# Sequence changes in a minibinder against a helix-turn-helix regulator

The target is a helix-turn-helix transcriptional regulator from Enterobacterales.

Target sequence: MNRTRIDKNIFSSREAEIFYWCSIGKTYPEIAIIFNISVSTVKFHMGNIVKKMGVNNAKHAISLGIELKLFSACQREKRILFYDKSIG

Starting binder sequence: MSEAERAARRAERARALREVRERLEEEARKNGKSKEWVEKNYKELAAAFENFDGDADEFMRMFNNPYF

All structures and binding effects described here are computed predictions, not measurements.

## Step 1: Leu24Ile and Met62Glu

Binder Leu24 grazes target Ser38, while Met62, in the binder's third helix, rests against target Phe44, Gly47 and Asn48. The variant's predicted grip is looser than that of the starting design, which remains the current lead. No reliable binding position emerges, possibly because a charge suits this largely nonpolar patch poorly.

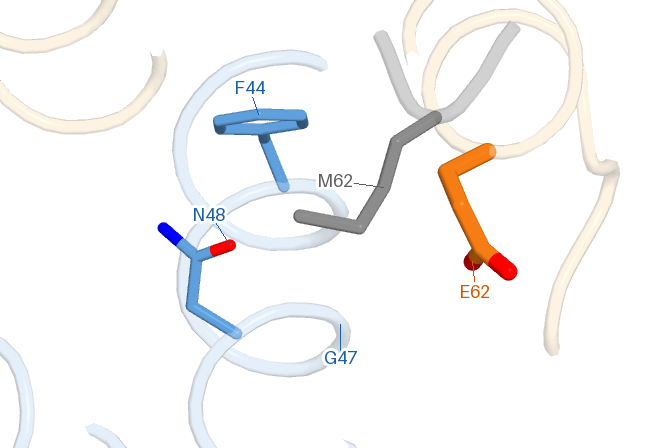
Met62Glu beside target Phe44, Gly47 and Asn48, with the old side chain gray, the new one orange and target residues blue. Dashes in these pictures mark polar contacts in a single prediction; some don't hold up in repeat predictions, and the text doesn't count them.

## Step 2: Lys33Leu and Trp37Thr

Binder loop residue Lys33 brushes target Asn36. Trp37, in the binder's second helix, covers target Asn36, Ile37 and Ser38 and hydrogen-bonds to the Asn36 backbone. The pair is a predicted loser for binding. Its placement is uncertain, and threonine is probably too small to replace the indole ring.

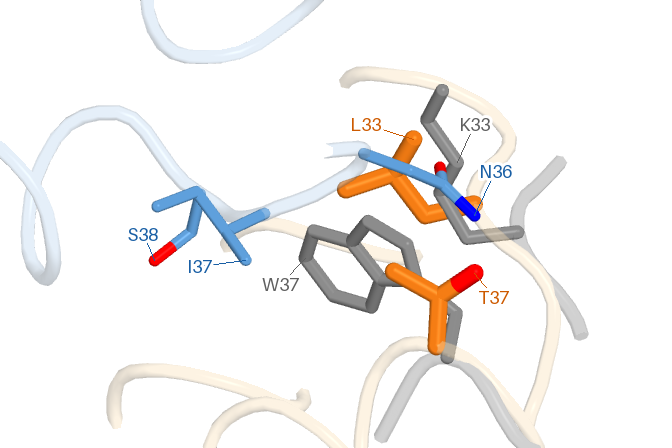
Trp37Thr and Lys33Leu near target Asn36, Ile37 and Ser38.

## Step 3: Gly54Asp and Phe59Leu

In the binder, loop residue Gly54 has no steady target contact, and third-helix Phe59 leans on target Phe44. Together, the changes are a computed setback for binding. The variant docks unconvincingly, perhaps through lost aromatic packing or reduced loop flexibility.

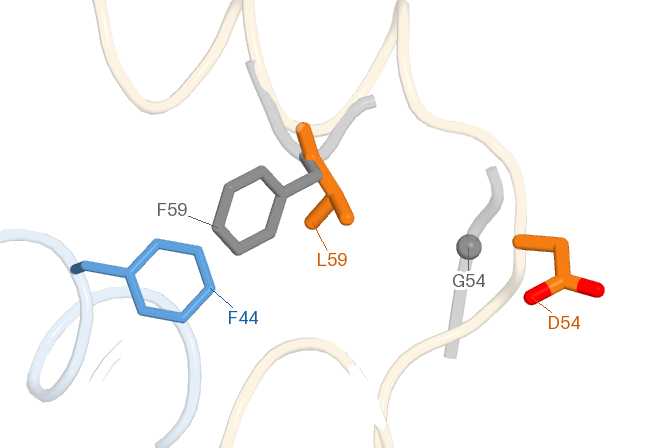
Phe59Leu and Gly54Asp overlaid on the earlier pose, with target Phe44.

## Step 4: Asn41Ile and Phe59Tyr

Asn41, in the binder's second helix, contacts target Ile37 and Ser38 and hydrogen-bonds to Thr41 and the Ser38 backbone. Binder Phe59 meets target Phe44. The variant is predicted to bind far less strongly than the current lead. No dependable complex appears. Isoleucine's inability to make those hydrogen bonds may contribute, as may tyrosine's added hydroxyl.

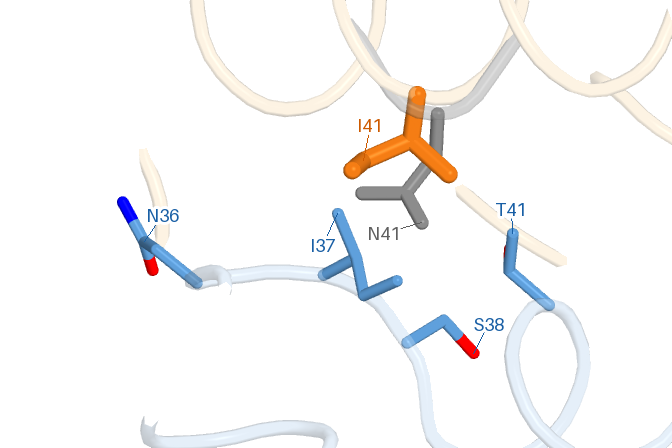
Asn41Ile overlaid on the earlier pose, with target Ile37, Ser38 and Thr41.

## Step 5: Glu44Val and Phe59Tyr

Glu44, in the binder's second helix, forms a salt bridge with target Arg14, hydrogen-bonds to His45 and touches Thr41. Binder Phe59 adjoins target Phe44. The variant's modelled bond with the target is weaker than the current lead's. Its position is unresolved, plausibly because valine cannot replace glutamate's polar interactions, although Phe59Tyr may share responsibility.

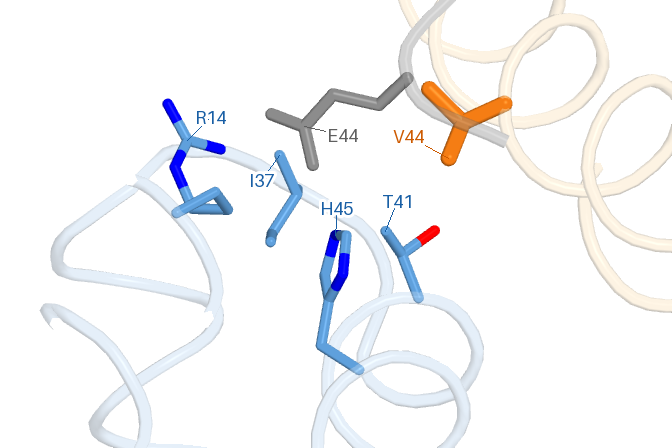
Glu44Val near target Arg14, Thr41 and His45.

## Step 6: Ala48Arg and Met62Gln

Binder Ala48, in the second helix, and Met62 both touch target Phe44, with the methionine also reaching target Gly47 and Asn48. Predicted binding falls far below the current lead's. The variant lacks a credible placement. Arginine may crowd the target ring, while glutamine makes its surroundings more polar.

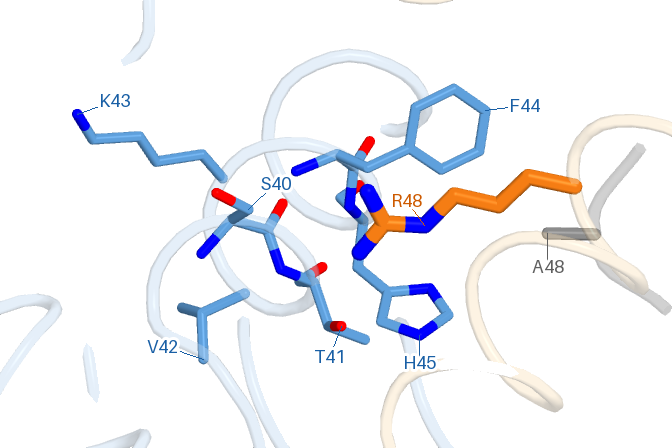
Ala48Arg overlaid on the earlier pose, with target Ser40 through His45.

## Step 7: Tyr67His and Phe68Tyr

In the binder's tail, Tyr67 makes no lasting target contact and Phe68 lies against target Gly47. The predicted grip is about as tight as before, and the current lead stays. Binder Tyr68 reaches target Ala58 as well as Gly47, a gain that apparently matters little.

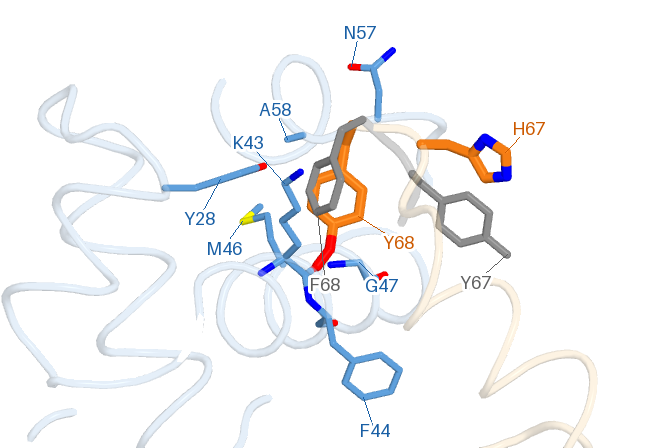
Phe68Tyr and Tyr67His with target Tyr28, Gly47 and Ala58.

## Step 8: Glu27Phe and Phe59Leu

Glu27, in the binder's first helix, hydrogen-bonds to target Ser38, and binder Phe59 contacts target Phe44. This pair is a heavy loser for predicted binding. No trustworthy arrangement results. The drop exceeds that in step 3, which shares Phe59Leu, hinting that phenylalanine suits the polar site at binder position 27 poorly.

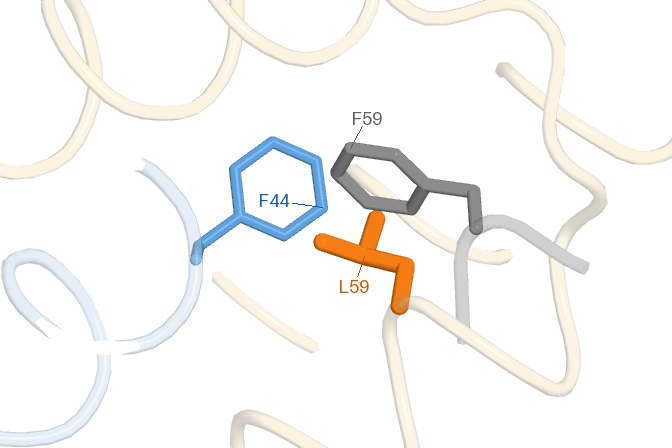
Phe59Leu beside target Phe44.

## Step 9: Leu24Val and Glu44Arg

Binder Leu24 skims target Ser38, while binder Glu44 engages target Arg14, Thr41 and His45. The changes are a large predicted setback for binding. The docking is uncertain, and repulsion between the new arginine and target Arg14 is a likely contributor.

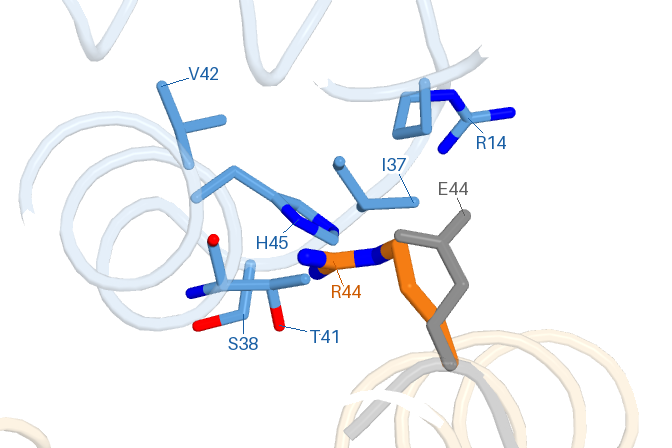
Glu44Arg overlaid on the earlier pose, with target Arg14, Thr41 and His45.

## Step 10: Glu27Asn and Phe52Tyr

Binder Glu27 hydrogen-bonds to target Ser38, and binder loop residue Phe52 sits against target Phe44. The variant is expected to bind less strongly than the current lead. It has no well-defined placement. Asparagine may be too short, or the tyrosine hydroxyl awkward to bury.

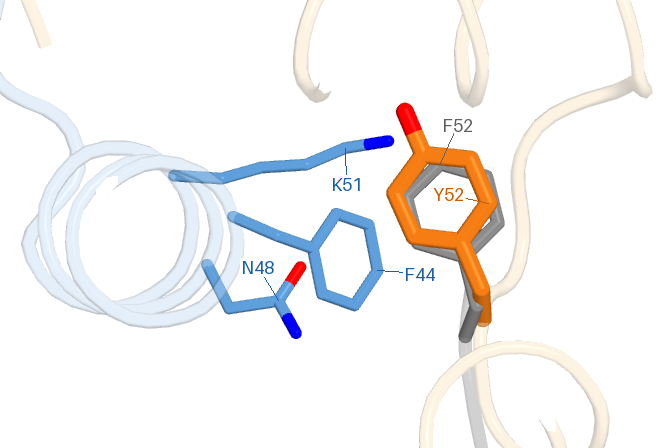
Phe52Tyr near target Phe44, Asn48 and Lys51.

## Step 11: Glu58Arg and Phe59Thr

In the binder's third helix, Glu58 just reaches target Lys51 and Phe59 abuts target Phe44. The computed association is far weaker than in the current lead. No reliable complex emerges, perhaps because arginine faces a like charge and threonine offers little packing surface.

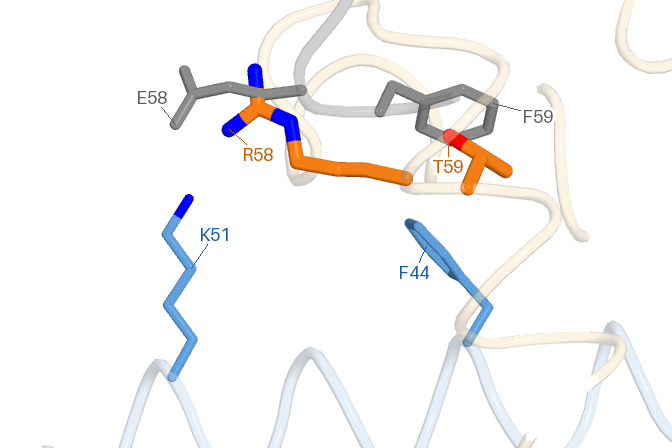
Glu58Arg and Phe59Thr overlaid on the earlier pose, with target Phe44 and Lys51.

## Step 12: Asn65Gly and Phe68Gln

In the binder's tail, Asn65 has no steady target partner and Phe68 rests on target Gly47. The variant outperforms the current lead in predicted binding and replaces it. The backbones of binder Gly65 and Phe63 now hydrogen-bond to target Lys43, which binder Tyr67 also contacts, while binder Gln68 grazes target Tyr28. Glycine may let the tail bend toward the lysine, though neither change is tested alone.

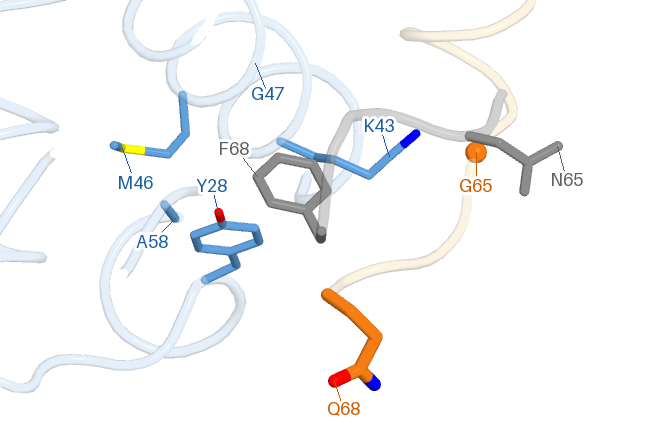
Phe68Gln and Asn65Gly with target Tyr28, Lys43 and Gly47.

## Step 13: Arg23Lys and Glu50Asp

In the binder, first-helix Arg23 brushes target Ser40, and second-helix Glu50 has no persistent target contact. The predicted grip is tighter, and both changes carry forward. Neither new residue steadily touches the target, although binder Met62 now reaches target Lys51. The contacts do not clearly explain the gain.

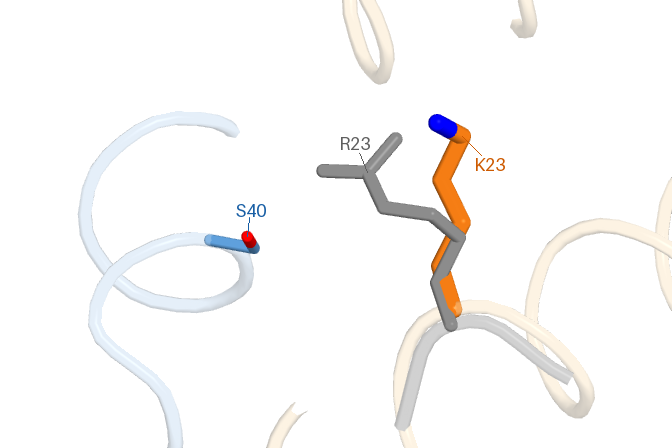
Arg23Lys with target Ser40.

## Step 14: Met62Leu and Tyr67Ala

Binder Met62 spans target Phe44, Gly47, Asn48 and Lys51, and binder Tyr67 now lies on target Tyr28. The pair is a predicted winner for binding and joins the current lead. Leu62 keeps target Phe44 and Gly47, while Ala67 only skims target Tyr28 and Lys43. Binder Trp37 gains a hydrogen bond to target Asn36, and binder Glu58 settles against target Lys51. More compact side chains may let the helices seat better.

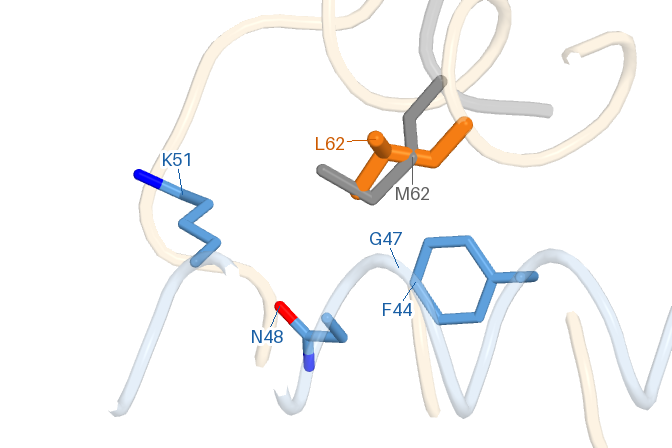
Met62Leu beside target Phe44, Gly47, Asn48 and Lys51.

## Step 15: Ala4Glu and Leu45Met

In the binder, first-helix Ala4 lacks steady target contact, and second-helix Leu45 touches target Thr41 and Phe44. The changes are a computed improvement for binding and are kept. Met45 has the same partners as the leucine, and Glu4 gains none. Flexible methionine may fit more closely, but the contacts leave the cause open.

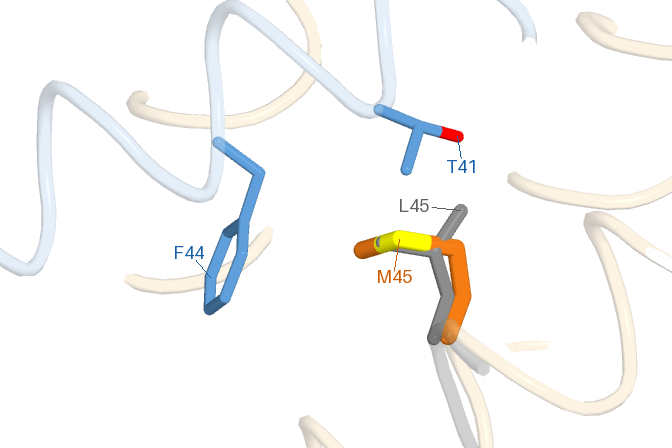
Leu45Met beside target Thr41 and Phe44.

## Step 16: Phe63Leu and Pro66Asp

Binder Phe63, in the third helix, covers target Ser40, and binder Pro66 lightly touches target Tyr28 and Lys43. The variant is predicted to bind far less strongly than the current lead. Leu63 still meets target Ser40, but Asp66 has no steady partner and binder Gly65 loses its bond to target Lys43. Binder Glu27 shifts its hydrogen bond from target Ser40 to the Val39 backbone, and binder Asn41 loses packing against target Ser38. Proline's rigidity may help hold the tail in place.

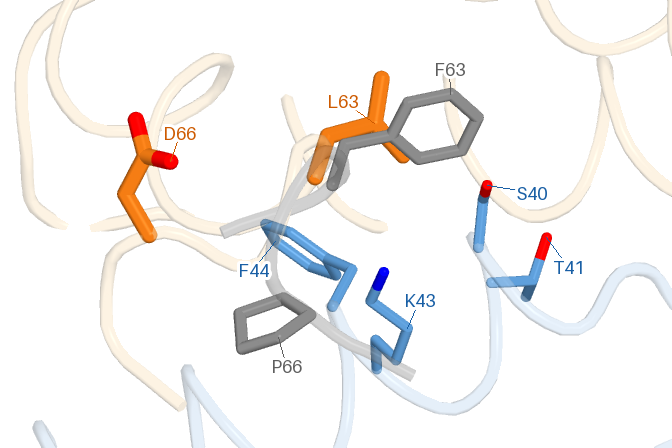
Phe63Leu and Pro66Asp with target Ser40, Lys43 and Phe44.

## Step 17: Met45Ser and Pro66Val

Binder Met45 presses on target Thr41 and Phe44, while binder Pro66 grazes target Tyr28 and Lys43. The modelled bond with the target is much weaker than in the current lead. Ser45 only brushes target Thr41, and Val66 makes no stable contact. Binder Gly65 loses its bond to target Lys43, binder Gln68 loses packing against target Tyr28, and binder Glu27 shifts as in step 16. Lost hydrophobic bulk and a displaced tail probably both contribute.

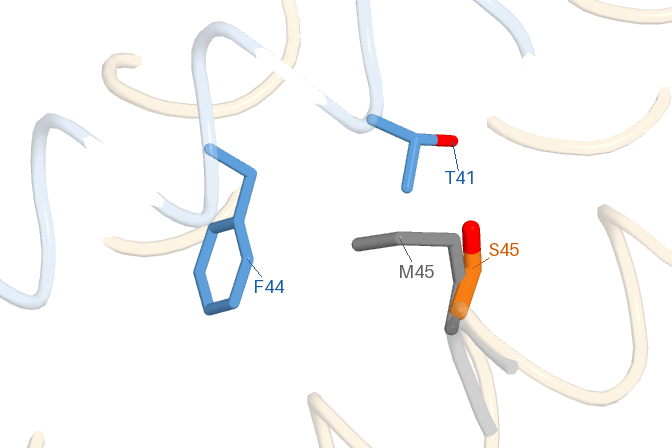
Met45Ser with target Thr41 and Phe44.

## Step 18: Glu58Met and Asn64Lys

Binder Glu58 lies along target Lys51 and forms a salt bridge with it, while binder Asn64, ending the third helix, has no steady target contact. Predicted binding parallels the current lead, which is retained. Met58 keeps the packing without the bridge, and Lys64 skims target Lys43. Binder Phe63 gains contacts with target Lys43 and Phe44, and binder Ala67 replaces Gln68 against target Tyr28. The bridge appears either dispensable or offset by these gains.

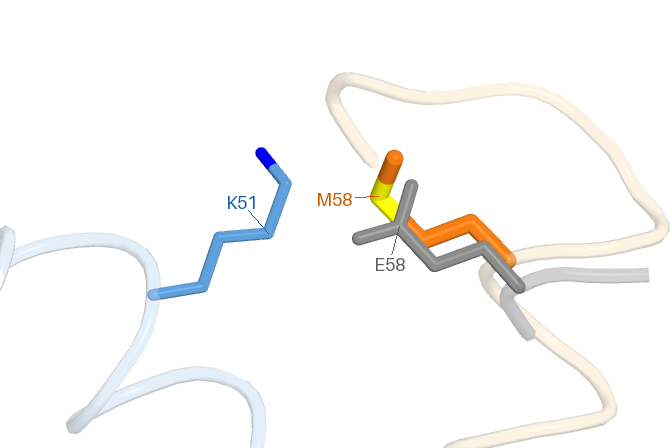
Glu58Met beside target Lys51.

## Step 19: Glu44Met and Glu58Pro

Binder Glu44 pairs with target Arg14 and contacts Thr41 and His45, while binder Glu58 pairs with target Lys51. The predicted grip is far looser than before. The variant cannot be placed reliably, plausibly because methionine lacks the needed charge and proline disrupts the third helix.

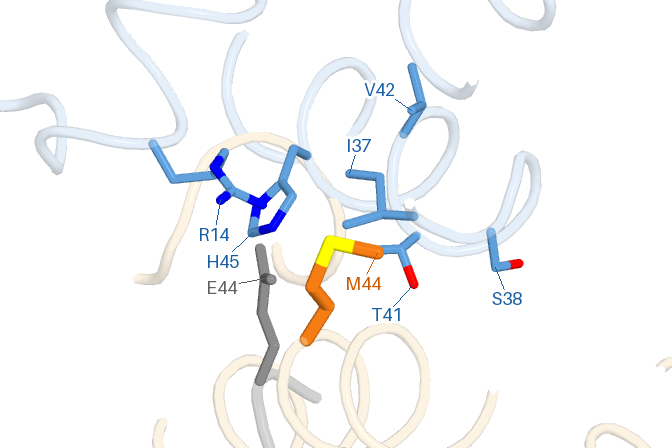
Glu44Met overlaid on the earlier pose, with target Arg14, Thr41 and His45.

## The resulting design

The best design is the lead from step 15, carrying Ala4Glu, Arg23Lys, Leu45Met, Glu50Asp, Met62Leu, Asn65Gly, Tyr67Ala and Phe68Gln. It is predicted to bind far better than the starting design, with a confidently modelled interface.

Final binder sequence: MSEEERAARRAERARALREVREKLEEEARKNGKSKEWVEKNYKEMAAAFDNFDGDADEFMRLFNGPAQ

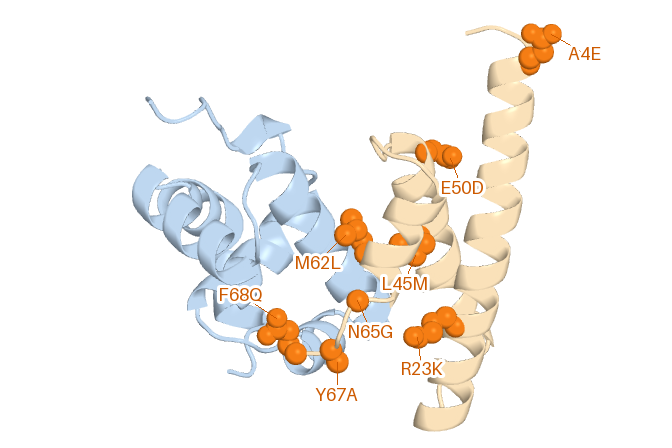
The final complex, with the target pale blue, the binder pale orange and side chains that differ from the start as orange spheres.

## What the predictions favor

Because every change is paired with another, preferences at single positions are inferences. The predictions favor a nonpolar cluster around target Phe44, built from binder Met45, a small Ala48, aromatic Phe52 and Phe59, and Leu62. Beside it, they favor polar partners: acidic binder Glu44 for target Arg14 and His45, binder Asn41 for target Ser38 and Thr41, and binder Glu27 for target Ser38 and Ser40. Binder Trp37 supplies a broad ring over target Asn36 through Ser38, and a binder tail containing Gly65 and Pro66 offers its backbone to target Lys43.

The predictions disfavor polar or charged replacements in the binder's nonpolar cluster, a smaller side chain at 37 or 59, nonpolar or basic residues at 44, and loss of Pro66. Binder positions 67 and 68 appear permissive, while 58 accepts methionine but fares poorly in variants carrying arginine or proline.